# Side-chain changes in a minibinder against a NIPSNAP protein

The target was a NIPSNAP protein from Burkholderiaceae.

Target sequence: MIVEMRTYTFQPGKLREWLPYFEKERFPIQQRHLGKLLGYYTADTGELNQVVQLWAYEDFEDRAARRAALWSDPEWLNPAKSTMHMIIKQESKLLLPTAFSPKV

Starting binder sequence: MDDEDAEKLIEFGAQELAQTKRLAGLEGARGFARAIIAIARHAVEDHPNSPKLQRILAELEREYQ

The predicted pose of the binder on its target:
């Protein structure tokens, strides 16, 4: 099992607008394809225009297949519903569980 | 979708593909590469005045042929 920590940084003022829209219109599509969501958070200190997500996958190949499926879904790619222009950057860190990590 | 929206979509798609290749190798990224290149081709066709989309597509095709 691997965990991916993804961080999106938004243009100033865009995170507040993005959250309710993404929850309603985009997140169900993402959830349909990706692995197990372990958590989805906004940053309260530090850089204030960020979300942090934790996704579990079986391995790197499972992650690759699931992300390819997401990026092949016409609903995800629908330009009228895209919010990609609100995001300044996306960062990814892949994490390996320790022996004492909670089982998921 | 205007040119900037299309450019951002394809830039992030290419970033995702590059990370997948780095982590899972070219074989592990093959299906994803085909999907991203197909989307990039449509984006270039729909946005013919974007040199950025043309450059990204050329880079993708060169790297994943």
């Amino acid at each position: 099992m691997i965990v991916e920590m993804r961080t999106y940084t938004f243009q100033p003022g865009k995170l507040r607008e993005w959250l309710p829209y993404f929850e309603k219109e985009r997140f169900p599509i993402q959830q349909r394809h990706l692995g197990k969501l372990l958590g989805y958070y906004t940053a309260d200190t530090g850089e204030l225009n960020q979300v942090v997500q934790l996704w579990a996958y079986e391995d790197f190949e499972d992650r690759a297949a699931r992300r390819a499926a997401l990026w092949s879904d016409p609903e995800w790619l629908n330009p009228a519903k895209s919010t990609m222009h609100m995001i300044i950057k996306q960062e990814s860190k892949l994490l390996l569980p320790t022996a004492f990590s909670p089982k998921v | 979708m205007d040119d900037e929206d299309a450019e951002k979509l394809i830039e992030f798609g290419a970033q995702e593909l590059a990370q997948t290749k780095r982590l899972a190798g070219l074989e592990g990224a093959r299906g994803f590469a085909r999907a991203i290149i197909a989307i990039a081709r449509h984006a270039v066709e729909d946005h013919p005045n974007s040199p950025k989309l043309q450059r990204i597509l050329a880079e993708l095709e060169r790297e994943y042929q």

Nothing was measured in the lab: every structure and outcome below was a computed prediction.

## Variant 1: L9→R + E16→K + F32→P

All told, the L9→R + E16→K + F32→P variant was predicted to bind far more weakly than the starting design. In the binder's first helix, L9 had lain against target W71 and M84, and E16 had formed salt bridges with target R6, R63 and R67. In its second helix, F32 had covered target R67, A68 and W71.

The variant could not be placed reliably and was dropped. A charge in a hydrophobic patch, a lysine facing arginines and a helix-breaking proline were all plausible causes.

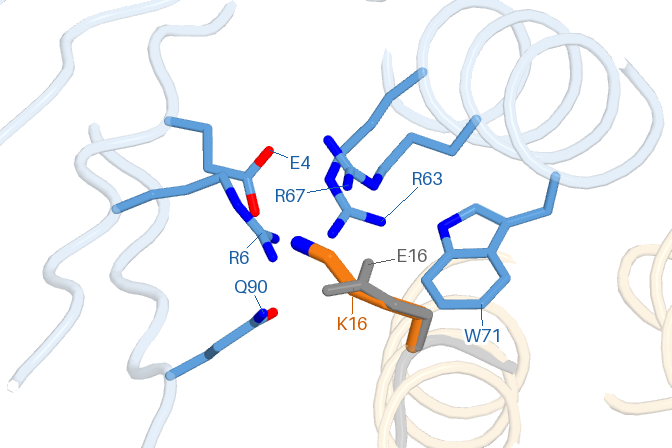
E16→K overlaid on the earlier design's pose, with the old side chain gray, the new one orange, and target E4, R6, R63, R67, W71 and Q90 blue. In every panel, a dashed line is a polar contact in that particular model; the text follows the consensus of the predictions, so the two can differ.

## Variant 2: M1→Y

M1→Y, compared with the best design so far, was predicted to preserve affinity. Binder M1, in the N-terminal loop, had touched target P79, and tyrosine reached A80 as well. Elsewhere, some packing was gained and some lost, and binder E16 gave up its salt bridge to target R63. Extra contact at a probably mobile chain end seemed to count for little, and methionine stayed.

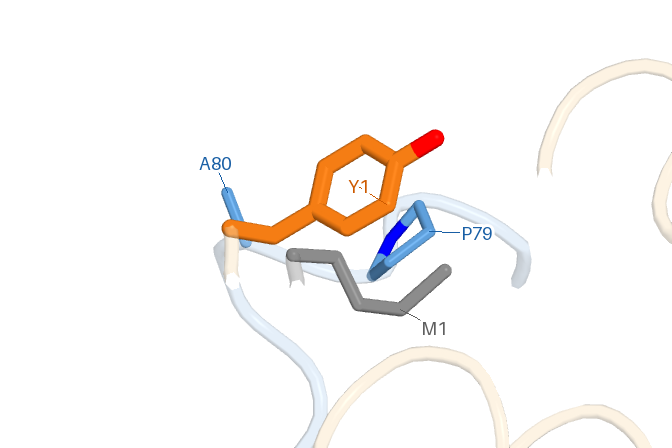
M1→Y beside target P79 and A80.

## Variant 3: F12→M

Introduced into the best design so far, F12→M produced no net change in predicted binding. The binder's ring, on helix 1, had rested on target M84, I87, K89 and Q90, whereas methionine met only M84 and Q90. A flexible hydrophobic side chain apparently covered enough of this patch, but it offered no advantage and was not adopted.

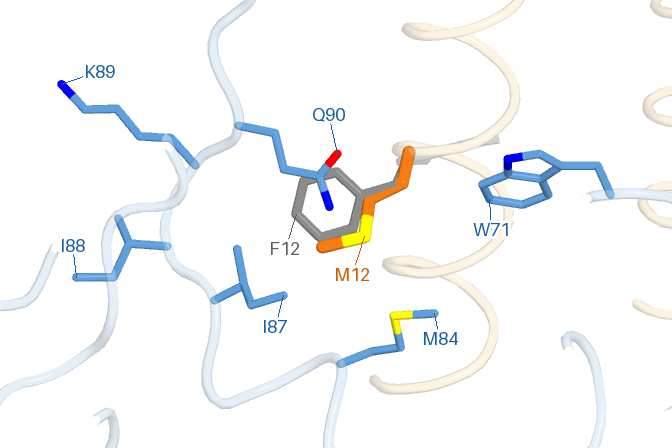
F12→M among target W71, M84, I87, I88, K89 and Q90.

## Variant 4: E16→F

According to the prediction, the E16→F variant bound far worse than the best design so far. Phenylalanine could not replace the binder's salt bridges to target R6, R63 and R67, and no dependable binding geometry emerged. Made alone, this change suggested that the arginine cluster needed an acidic partner, had no room for a ring, or both. It was rejected.

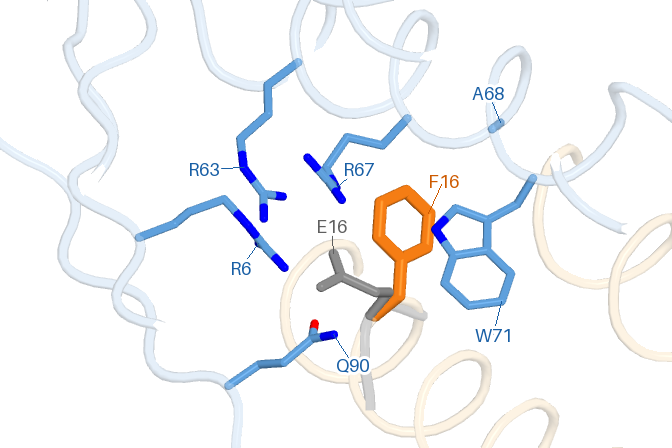
E16→F overlaid on the earlier design's pose, near target R6, R63, R67 and W71.

## Variant 5: D5→Y + L9→I + G13→I

In terms of predicted binding, D5→Y + L9→I + G13→I was a large step backward. Along binder helix 1, D5 had contacted target H85, L9 had met W71 and M84, and G13 had grazed W71. The new complex was too uncertain to interpret. Added bulk on this face may have held the helix off the target, but no single change could be blamed, and none was kept.

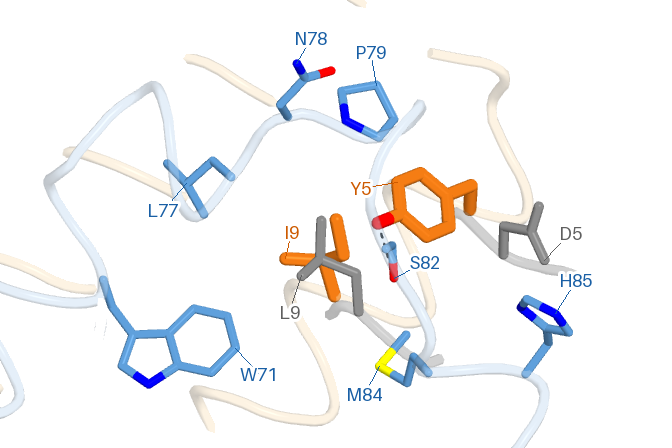
D5→Y and L9→I near target W71, L77, P79, S82, M84 and H85.

## Variant 6: I36→Y

Predicted affinity for the I36→Y variant stayed about the same. On binder helix 2, isoleucine had sat against target W71, which tyrosine only brushed. Binder L9 and F12 picked up contacts with target L77 and W71, respectively, while other contacts lapsed, including binder Q15's hydrogen bond to the target Q90 backbone. Gains and losses may have cancelled, and I36 remained.

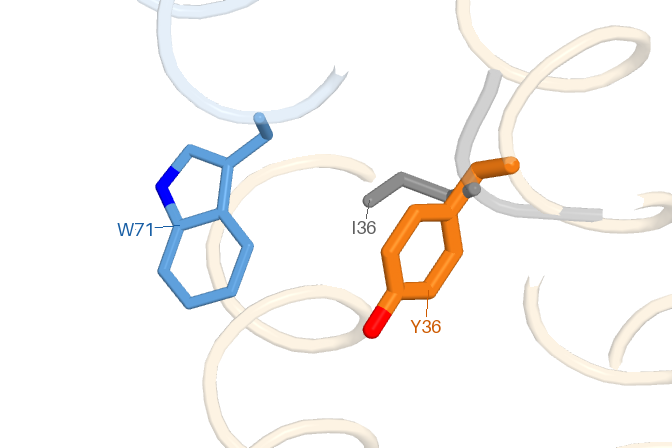
I36→Y next to target W71.

## Variant 7: M1→V + A24→I + I36→V

All told, the M1→V + A24→I + I36→V variant was expected to bind no differently. Binder V1 still touched target P79. On helix 1, A24 had hardly reached target F60 and A64, whereas isoleucine settled against F60 and E61. Binder V36, however, nearly lost touch with target W71. One change may have offset another, or each may have been neutral. The set was not carried forward.

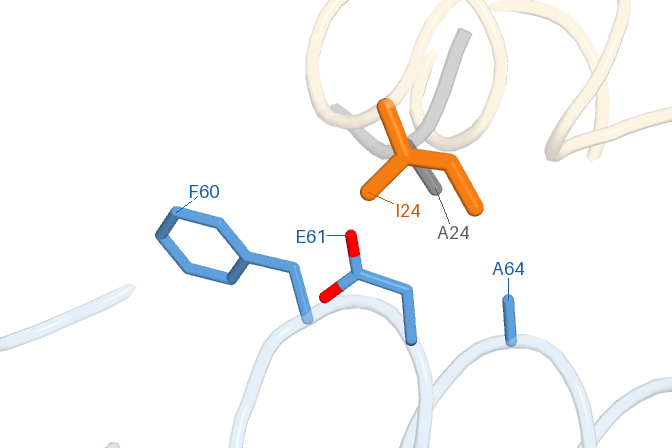
A24→I with target F60, E61 and A64.

## Variant 8: F32→Y

F32→Y, compared with the best design so far, was predicted to reduce affinity. Binder F32 had lain across target R67, A68 and W71, and adding a hydroxyl left the binder without a trustworthy placement. Burying a polar group without a hydrogen-bond partner is costly, which was one possible explanation. Phenylalanine was retained.

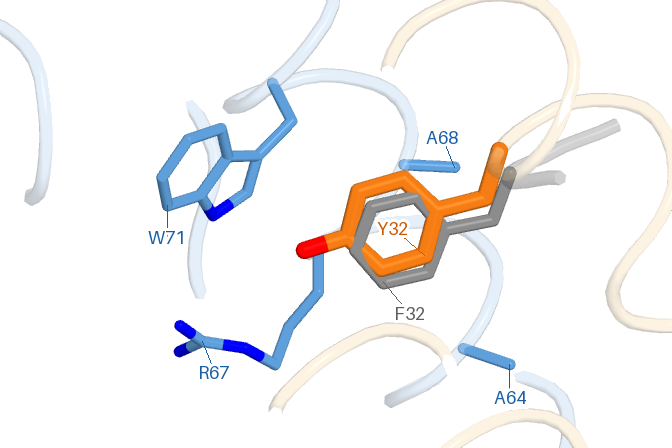
F32→Y beside target A64, R67, A68 and W71.

## Variant 9: K8→I

Introduced into the best design so far, K8→I left computed binding essentially unchanged. Both side chains reached from binder helix 1 to target M84, suggesting that lysine's hydrocarbon stem supplied that contact. Binder F12 lost its hold on target I87 and K89, and binder M1 left target P79, without evident net cost. Lysine stayed.

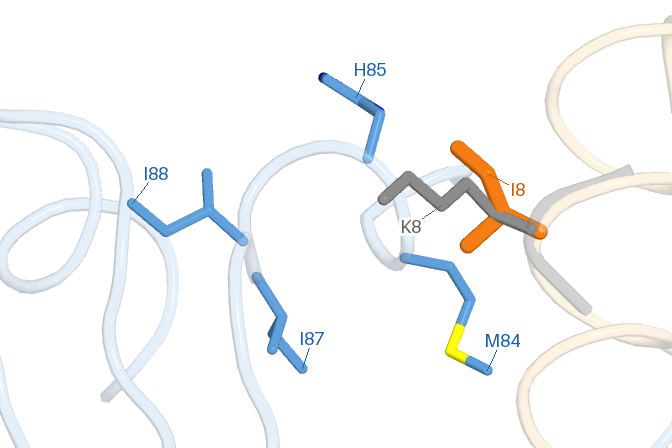
K8→I near target M84, H85, I87 and I88.

## Variant 10: L9→I + Q19→Y + T20→W

According to the prediction, the L9→I + Q19→Y + T20→W variant bound far worse than the best design so far. Binder L9 had contacted target W71 and M84. Farther along helix 1, Q19 had hydrogen-bonded to target R63 and S92, and T20 had rested on target A64.

No convincing complex was obtained, and the variant was discarded. The large rings may have crowded the interface, although L9→I, shared with variant 5, could also have contributed.

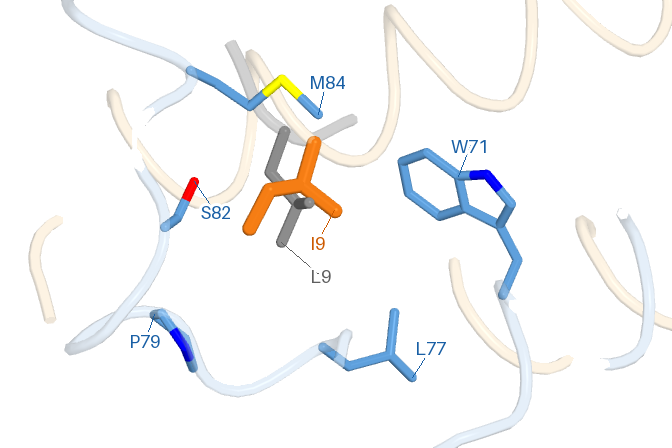
L9→I among target W71, L77, P79, S82 and M84.

## Variant 11: E16→D

In terms of predicted binding, E16→D was an improvement over the best design so far. Shorter by one methylene, the binder's aspartate kept the salt bridges to target R6 and R67, gave up contact with R63 and W71, and hydrogen-bonded to Q90. A backbone hydrogen bond also formed between binder F12 and target Q90, while the bond from binder Q15 disappeared.

The shorter acid may have let helix 1 sit more snugly while still pairing with the arginines. D16 was carried forward.

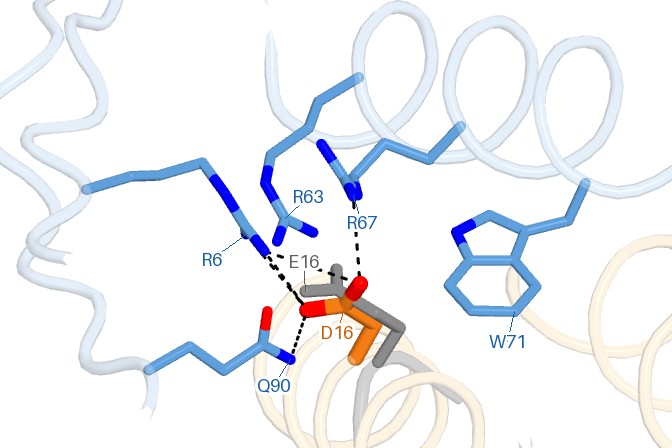
E16→D facing target R6, R63, R67, W71 and Q90.

## Variant 12: Q15→V

Predicted affinity for the Q15→V variant went down. Binder Q15 by now only skimmed target Q90, and valine made no lasting contact. Binder F12 and D16 lost their hydrogen bonds to target Q90, and D16 gained a salt bridge to target R63 but lay near the target's like-charged E4. Valine suits helices poorly and may have disturbed its neighbours, so the effect was probably indirect. Q15 was kept.

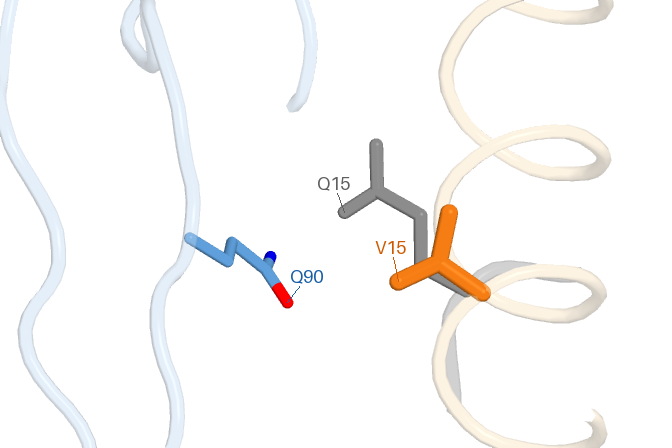
Q15→V beside target Q90.

## Variant 13: D2→N

All told, the D2→N variant was predicted to bind more weakly. In the binder's N-terminal loop, D2 had lightly touched target S82, and asparagine found no stable partner. Nearby, binder D5 lost its contact with target S82 and its hydrogen bonds to the backbone of T83 and M84. D2 may therefore have helped position the start of helix 1, and it stayed.

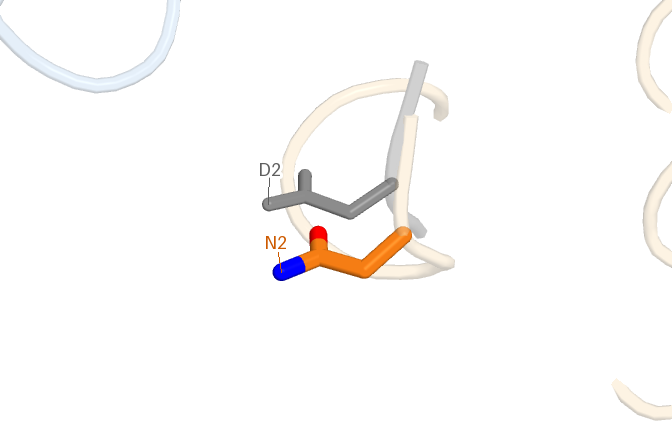
D2→N, with no target residue close enough to be drawn.

## Variant 14: Q19→E + T20→E + I36→Y

Q19→E + T20→E + I36→Y, compared with the best design so far, was predicted to reduce affinity sharply. Binder Q19 and T20 had hydrogen-bonded to target S92 and R63, respectively, and binder I36 had leaned on target W71. The variant had no reliable docking position and was dropped.

I36→Y alone had been neutral in the starting design, so suspicion fell on the glutamates. They may have put too much negative charge near binder D16 and target E4.

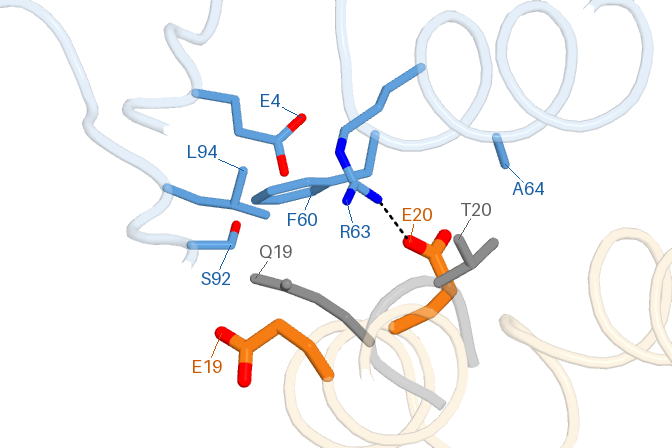
Q19→E and T20→E near target E4, F60, R63, A64, S92 and L94.

## Variant 15: Q15→G

Introduced into the best design so far, Q15→G produced a loss in modelled binding. The binder's faint contact from this position to target Q90 vanished. As with valine, binder D16 engaged target R63 while approaching target E4, and this time binder D5 lost its bonds to the target backbone at T83 and M84. Glycine also favors helices less than glutamine does, consistent with a structural role for Q15, which was retained.

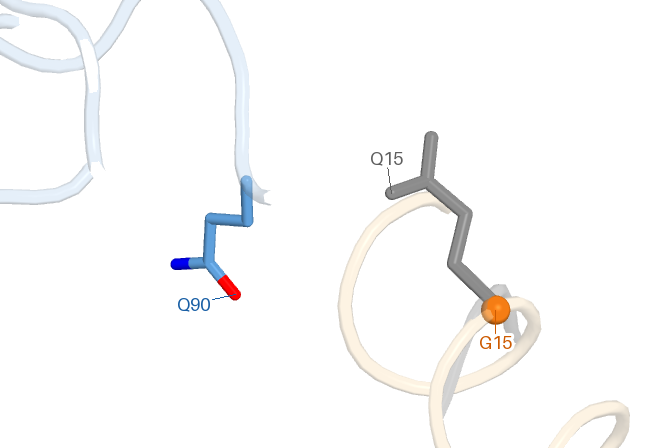
Q15→G next to target Q90.

## Variant 16: G13→Y

According to the prediction, the G13→Y variant bound far worse than the best design so far. Binder G13 had only just reached target W71, and with tyrosine the complex could not be modelled with confidence. Sparse contact need not mean spare room: glycine probably allowed helix 1 to pass close to the target. That reading also fitted variant 5, which included G13→I. Glycine stayed.

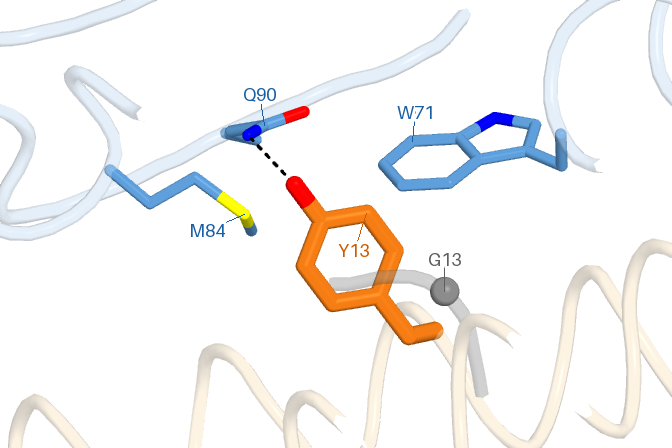
G13→Y among target W71, M84 and Q90.

## Variant 17: K8→W

In terms of predicted binding, K8→W was a step backward. In the D16 design, binder K8 had lain along target M84 and hydrogen-bonded to the backbone of I87 and I88. Tryptophan contacted target H85 instead, and binder D5 lost its bonds to the target backbone at T83 and M84.

Isoleucine had been tolerated before E16→D, so the ring's bulk may have mattered as much as the missing amine. The change was rejected.

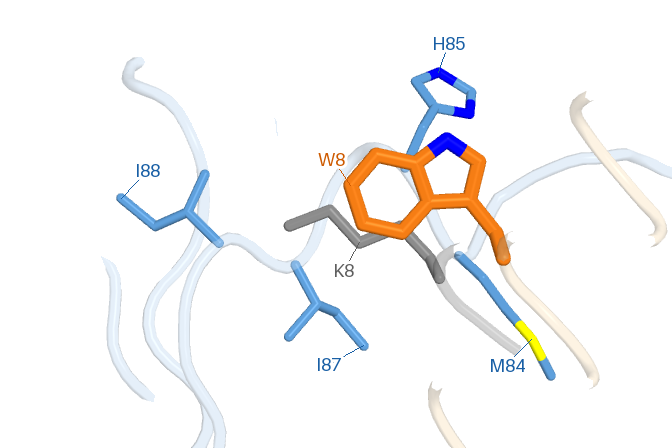
K8→W near target M84, H85, I87 and I88.

## Variant 18: L9→F + A24→L + A35→V

Predicted affinity for the L9→F + A24→L + A35→V variant went up. Binder L9 had by then been contacting only target W71, whereas phenylalanine also reached W76, L77 and M84. Both binder alanines had made only glancing contacts. Now L24 lay against target F60 and E61, and V35, on helix 2, against target W71 and S72. Elsewhere, binder F12 and D16 lost their hydrogen bonds to target Q90, and D16 paired with target R63.

Fuller hydrophobic packing probably explained the gain, though no individual change could be credited. All three were carried forward.

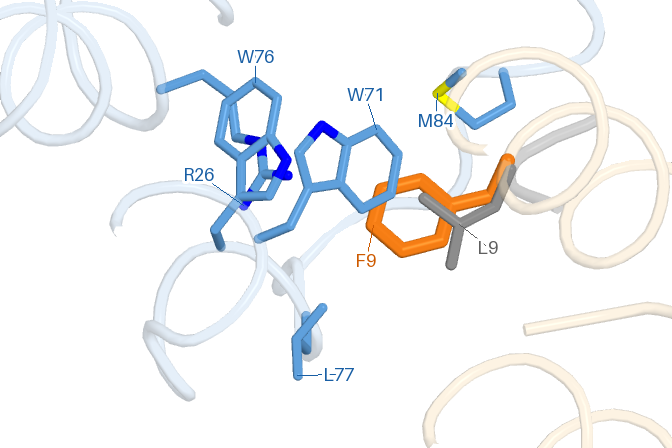
L9→F among target R26, W71, W76, L77 and M84.

## Variant 19: I39→V

All told, the I39→V variant was predicted to bind far more strongly, and it was kept. On binder helix 2, valine touched target W71 and L77, just as isoleucine had. Binder F12 regained its backbone hydrogen bond to target Q90 and binder Q19 bonded to target R63, while binder D16 lost a bond to target W71. Trimming a methyl group may have eased the fit beside the binder's new F9, but the contacts did not explain so large an effect.

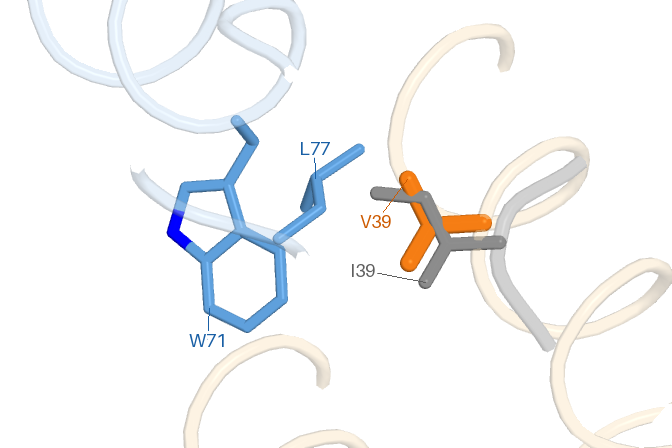
I39→V beside target W71 and L77.

## The best design

The highest-ranked design carried L9→F + E16→D + A24→L + A35→V + I39→V. Its interface was modelled with confidence, and it was predicted to bind far better than the starting design.

Final binder sequence: MDDEDAEKFIEFGAQDLAQTKRLLGLEGARGFARVIIAVARHAVEDHPNSPKLQRILAELEREYQ

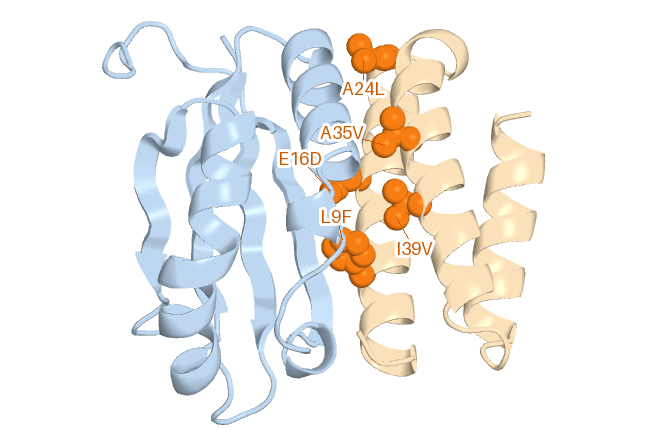
The whole final complex, with the target pale blue, the binder pale orange, and side chains that differ from the start as orange spheres.

## What the predictions favored

At binder position 16, the predictions favored an acid facing target R6, R63 and R67, with aspartate ahead of glutamate. Around target W71, they favored well-fitted hydrophobic side chains at binder F9, F32, V35, I36 and V39. Bigger was not always better, since valine outranked isoleucine at 39. Binder L23 and L24 covered a second patch at target F60. The support for F9, L24 and V35 applied only to the group.

Polar contacts completed the interface. Binder D5 and K8 bonded to the target backbone between T83 and I87, while neutral Q19 and T20 bonded to target R63, with Q19 also reaching S92. Binder D2 and Q15 were worth keeping despite little direct contact. Binder positions 1, 12 and 36 tolerated the single changes tried, though only a hydrophobic replacement was tested at 12.

In the binder, the predictions argued against aromatic rings at 8, 13 and 16, tyrosine at 32, asparagine at 2, and poor helix formers at 15. Positive charge at 9 or 16, isoleucine at 9, proline at 32, and bulky or acidic residues at 19 and 20 also looked risky, but were seen only in combinations.